# An antibody Fv at the helix and loops of a fimbrial protein

The surface covered by this antibody Fv, on a fimbrial protein from Enterobacterales, comprised a leucine-rich helical stretch and neighbouring loops, one rich in glycine. All structures and binding outcomes here were computed, not measured.

Target sequence: QPAIGIQTSLPGYLKALGLGLVNTAGGVSYLLSDSYGTDSRIATGVGISLSDSNGSTMNFVGWGGCAQTQDCLTTADAGWYPILTGASGNGSHSAGYNNYVHHFTATLKKLPNGHPTAGKIDATAYVLVKIQ

Starting Fv: VH: QVQLQQPGAELVKPGASVKLSCKASGYNFTESKMNWVKQRPGQGLEWIGNILPYVGKINYNEKFKRKATLTVDTSSSTAYMQLSSLTSDDSAVYYCVRESLINPPTFYWGQGTLVTVSA VL: DIVMTQAAPSVSVTPGESVSISCRSSKSRDSKSLSRHLYWFLQRPGQSPQLLIYRASNRASGVPDRFSGSGSGTAFTLRISRVEAEDVGVYYCLQSLETPYTFGAGTKLELK

Binder residues are marked HC (heavy chain) or LC (light chain), and unmarked residues belong to the target. Numbering is sequential along each chain. Initially, CDR-H2 lay against the helix, CDR-H3 reached both the helix and the W63–G65 loop, and CDR-L1 met T24 and A25.

## The heavy-chain loops and the light-chain flank

After HC L52H and HC N103L, the predicted affinity was far lower than that of the starting Fv. HC L52 had grazed L14 and G18, while HC N103 had packed against G64 and hydrogen-bonded to the backbones of W63 and G65. The variant had no reliable pose, and this step could not separate the two swaps.

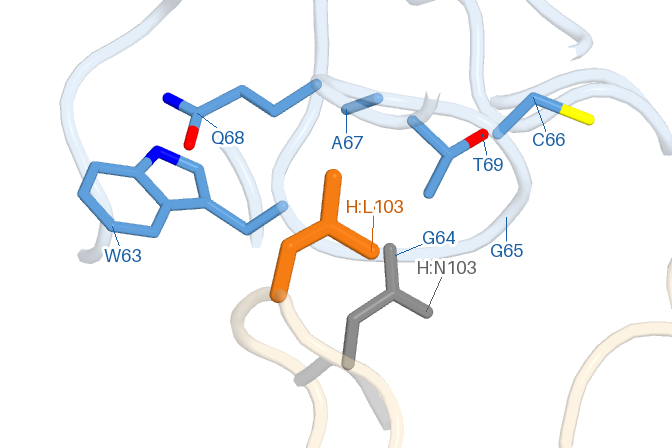
HC N103L beside target W63–T69, with the old side chain gray, the new one orange and target residues blue. In every panel, a dashed line is a polar contact in that particular model; the text goes by what most predictions agree on, which may be fewer bonds.

In mutant LC R36K, predicted binding was diminished. The arginine had rested against A25, and the lysine variant could not be placed with confidence. Since both residues are positive, the reach or flat shape of the guanidinium group may have mattered.

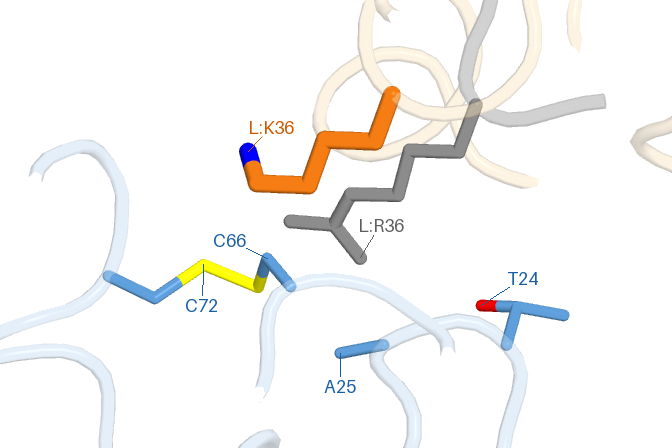
LC R36K near target T24, A25, C66 and C72.

The variant with HC L101H and LC S33Q was predicted to bind far more loosely than the best design so far. HC L101 had packed against L14 and L17, and LC S33 had hydrogen-bonded to T24. No dependable pose emerged. A polar ring may have suited the leucines poorly, or glutamine may have been too long beside T24.

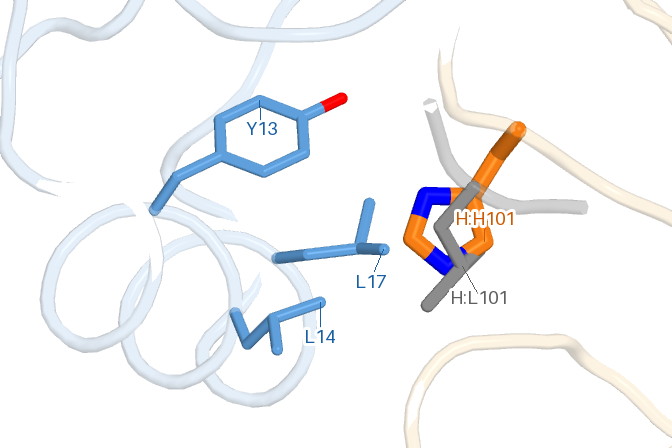
HC L101H beside target Y13, L14 and L17.

After HC L52H alone, the predicted affinity was far lower. The leucine had made only glancing contact with L14 and G18, yet its replacement left the pose uncertain. Histidine probably fitted this nonpolar spot badly, and could by itself have accounted for the loss in the first step.

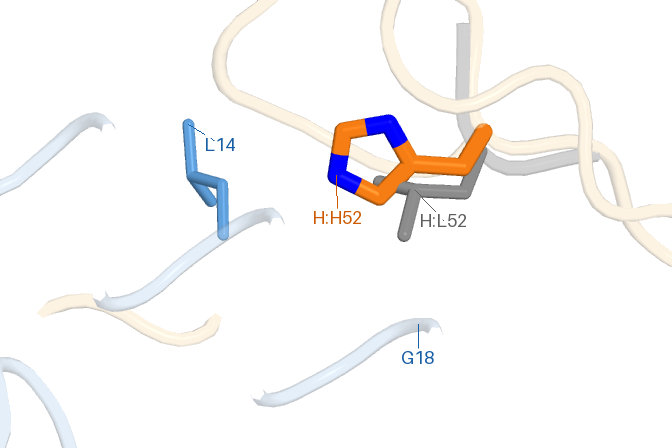
HC L52H near target L14 and G18, with the variant laid onto the earlier pose.

In the mutant carrying LC Y54F and LC R55F, modelled binding was diminished. Framework residue LC Y54 had made no steady target contact, while LC R55 had brushed G65, T69 and D71. Removing a positive charge near D71 was a plausible cost, though no trustworthy pose supported this. The starting Fv remained the best design so far.

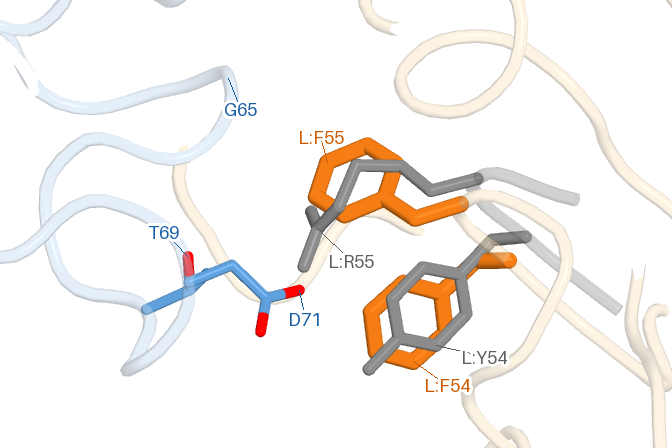
LC R55F and LC Y54F, with target G65, T69 and D71.

## The loops around G65 and T24

The variant with HC P104W and LC S33G was predicted to bind more tightly, and both swaps were carried forward. The proline had lacked steady contact, whereas HC W104 packed against G65, C66, T69 and C72 and hydrogen-bonded to T69 and the G65 backbone. HC N103 lost its G64 packing and now bonded to G65 through its own backbone. LC G33 gave up the serine's hydrogen bond to T24. The broad indole ring was the likelier source of the gain, although it was not tested alone.

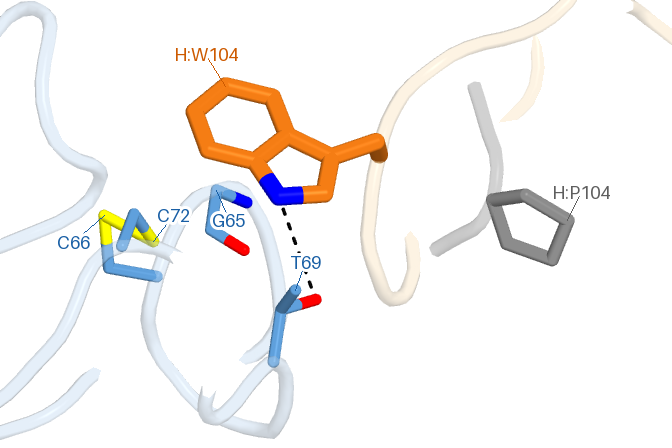
HC P104W with target G65, C66, T69 and C72, with the old binder laid onto the new pose.

After LC D30E and LC G33D, the computed affinity was lower. In the best design so far, LC D30 had hydrogen-bonded to T24 and LC G33 had skimmed it, but neither replacement held a steady contact. HC Y54 also lost its packing against P11, and HC W104 its bond to T69. Larger acidic side chains may have disturbed the fit of CDR-L1.

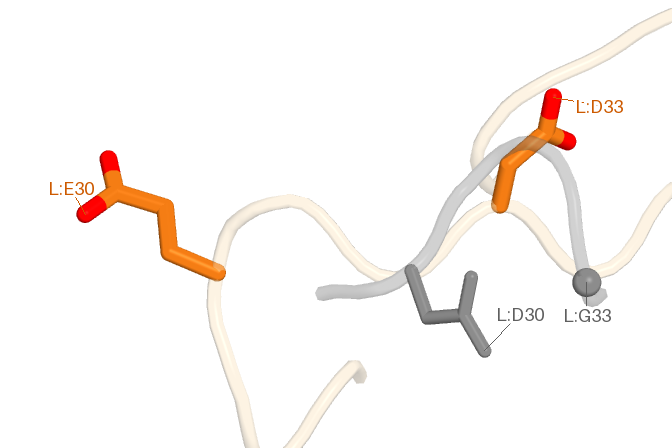
LC D30E and LC G33D, with the old binder laid onto the new pose and no target residue close enough to draw.

## CDR-H3 between helix and loop

In the mutant carrying HC L101W and HC W104N, predicted binding was greatly diminished. HC L101 had packed against L17, and HC W104 had covered the patch around G65 and C66. With no credible pose, crowding at the helix and lost packing at the loop were both possible causes.

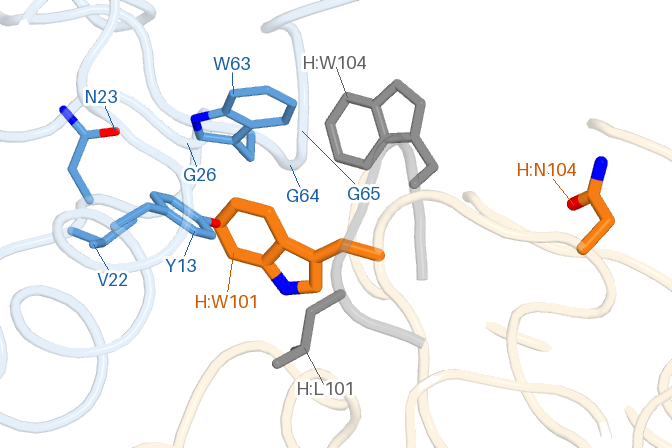
HC L101W and HC W104N laid onto the earlier pose, near target Y13, V22, N23, G26 and W63–G65.

The variant with HC V55S and HC N103L was predicted to be a far looser binder. HC V55 had packed against K15, and HC N103 had paired its backbone with those of W63 and G65. The new pose was unresolved. Serine may have weakened the helix packing, or a bulky, nonpolar leucine may have hindered the pairing.

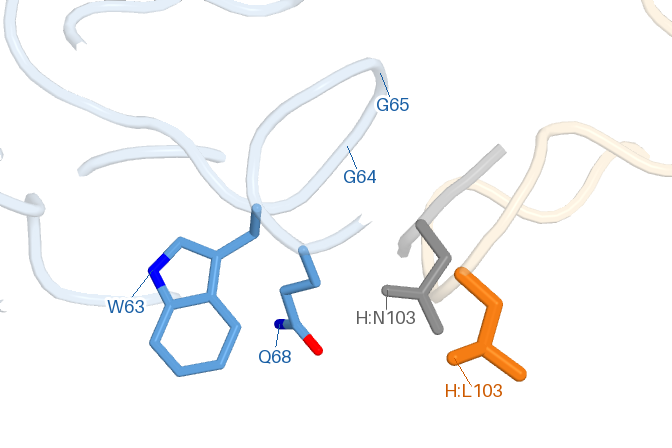
HC N103L laid onto the earlier pose, beside target W63–G65 and Q68.

After HC L101M and HC W104L, the expected affinity was lower. Methionine kept the L17 contact, but HC L104 only grazed G65, lacking the tryptophan's wide packing and hydrogen bonds. Elsewhere, HC E31 gained contact with L14 and HC Y54 lost P11. These changes pointed to the missing indole without isolating it.

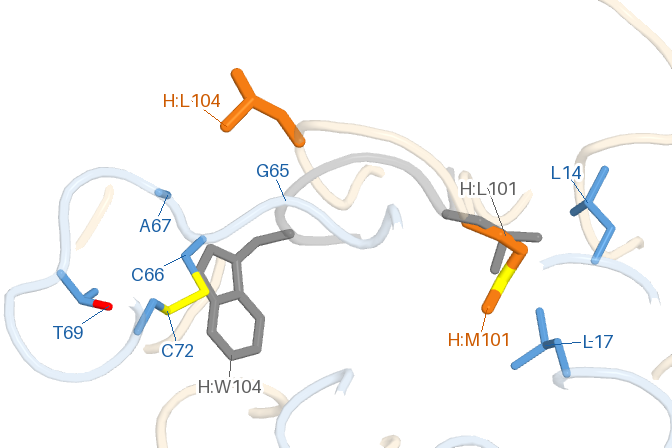
HC W104L and HC L101M, with target L14, L17, G65, C66, T69 and C72.

In mutant HC N103G, predicted binding was enhanced, and the swap was kept. Glycine made the same backbone hydrogen bonds to W63 and G65, so the contacts did not explain the gain. Having no side chain may have let the loop adopt this pairing with less strain.

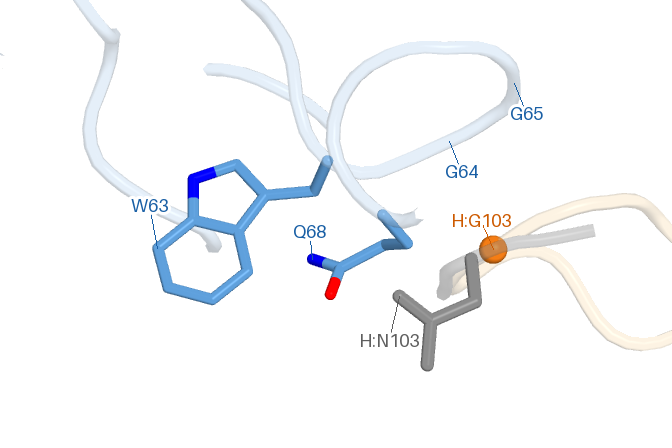
HC N103G beside target W63–G65 and Q68.

The variant with HC L101V and LC L97S was predicted to bind more tightly and became the best design so far. The compact, branched valine kept L17 and added Y13, whereas the serine only brushed T24, where leucine had packed. HC E31 shifted from L10 to L14, and HC W104 lost its bond to T69. A better fit against the helix was plausible, but either swap could have contributed.

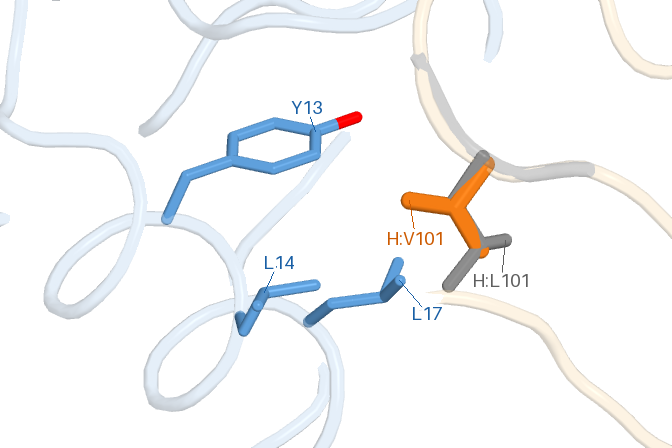
HC L101V beside target Y13, L14 and L17.

## CDR-H2 along the helix

After HC K57S, the predicted affinity was about the same, and the swap was not retained. Serine packed against G18 as lysine had, although HC V101 lost its Y13 contact. Neither length nor positive charge appeared essential here.

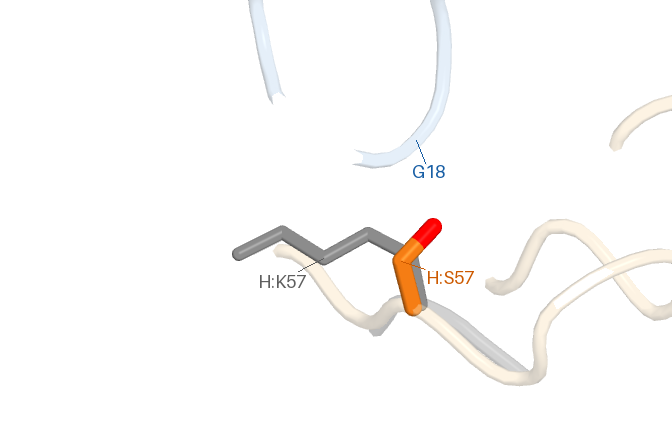
HC K57S beside target G18.

In mutant HC Y54T, computed binding was diminished. Tyrosine had spanned P11, L14 and K15, whereas threonine reached only L14, and HC E31 lost its own L14 contact. The smaller side chain evidently could not cover as much helix as the aromatic ring.

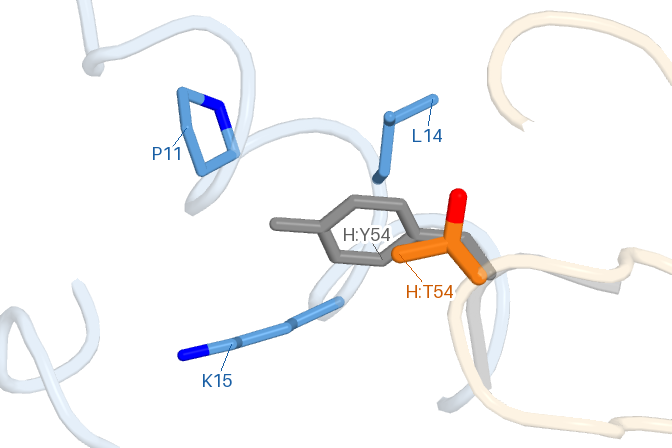
HC Y54T against target P11, L14 and K15.

The variant with HC Y54E and HC K57N was predicted to bind more loosely than the best design so far. Glutamate likewise kept only L14, forming no salt bridge with K15, and HC E31 again lost L14. HC N57 still packed against G18 and added a hydrogen bond to its backbone, which apparently did not offset the missing ring.

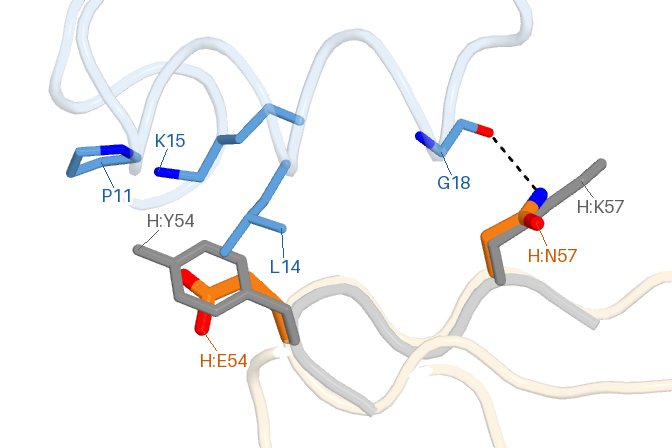
HC Y54E and HC K57N, with target P11, L14, K15 and G18.

## The interface as a whole

The best design overall carried HC L101V, HC N103G, HC P104W, LC S33G and LC L97S. It was predicted to bind far more tightly than the starting Fv, and its interface was modelled with confidence.

Final Fv: VH: QVQLQQPGAELVKPGASVKLSCKASGYNFTESKMNWVKQRPGQGLEWIGNILPYVGKINYNEKFKRKATLTVDTSSSTAYMQLSSLTSDDSAVYYCVRESVIGWPTFYWGQGTLVTVSA VL: DIVMTQAAPSVSVTPGESVSISCRSSKSRDSKGLSRHLYWFLQRPGQSPQLLIYRASNRASGVPDRFSGSGSGTAFTLRISRVEAEDVGVYYCLQSSETPYTFGAGTKLELK

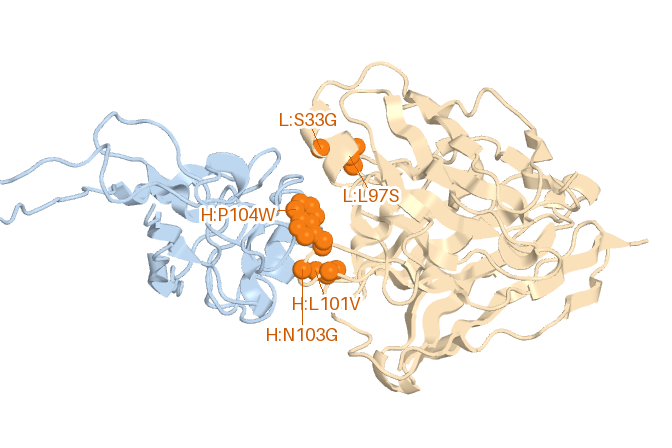
The final complex, with the target pale blue, the binder pale orange and side chains that differ from the start as orange spheres.

Along the helix, the predictions favored nonpolar coverage: an aromatic ring at HC 54 across P11, L14 and K15, leucine at HC 52 against L17, and a compact aliphatic residue at HC 101 against Y13 and L17. At the glycine-rich loop, they favored HC G103 pairing with the W63 and G65 backbones, and HC W104 lying on G65 and C66. The preferences at HC 101 and HC 104, like the small residues at LC 33 and LC 97, rested on paired swaps.

The light chain supplied polar contacts: LC D30, LC R36 and LC H37 hydrogen-bonded to T24, while LC R36 and LC R55 formed salt bridges with D77 and D71, respectively. The predictions argued directly against histidine at HC 52, threonine at HC 54 and lysine at LC 36. Less directly, they disfavored rings at HC 101, leucine at HC 103, smaller replacements for HC W104 and larger acidic residues at LC 30 and LC 33.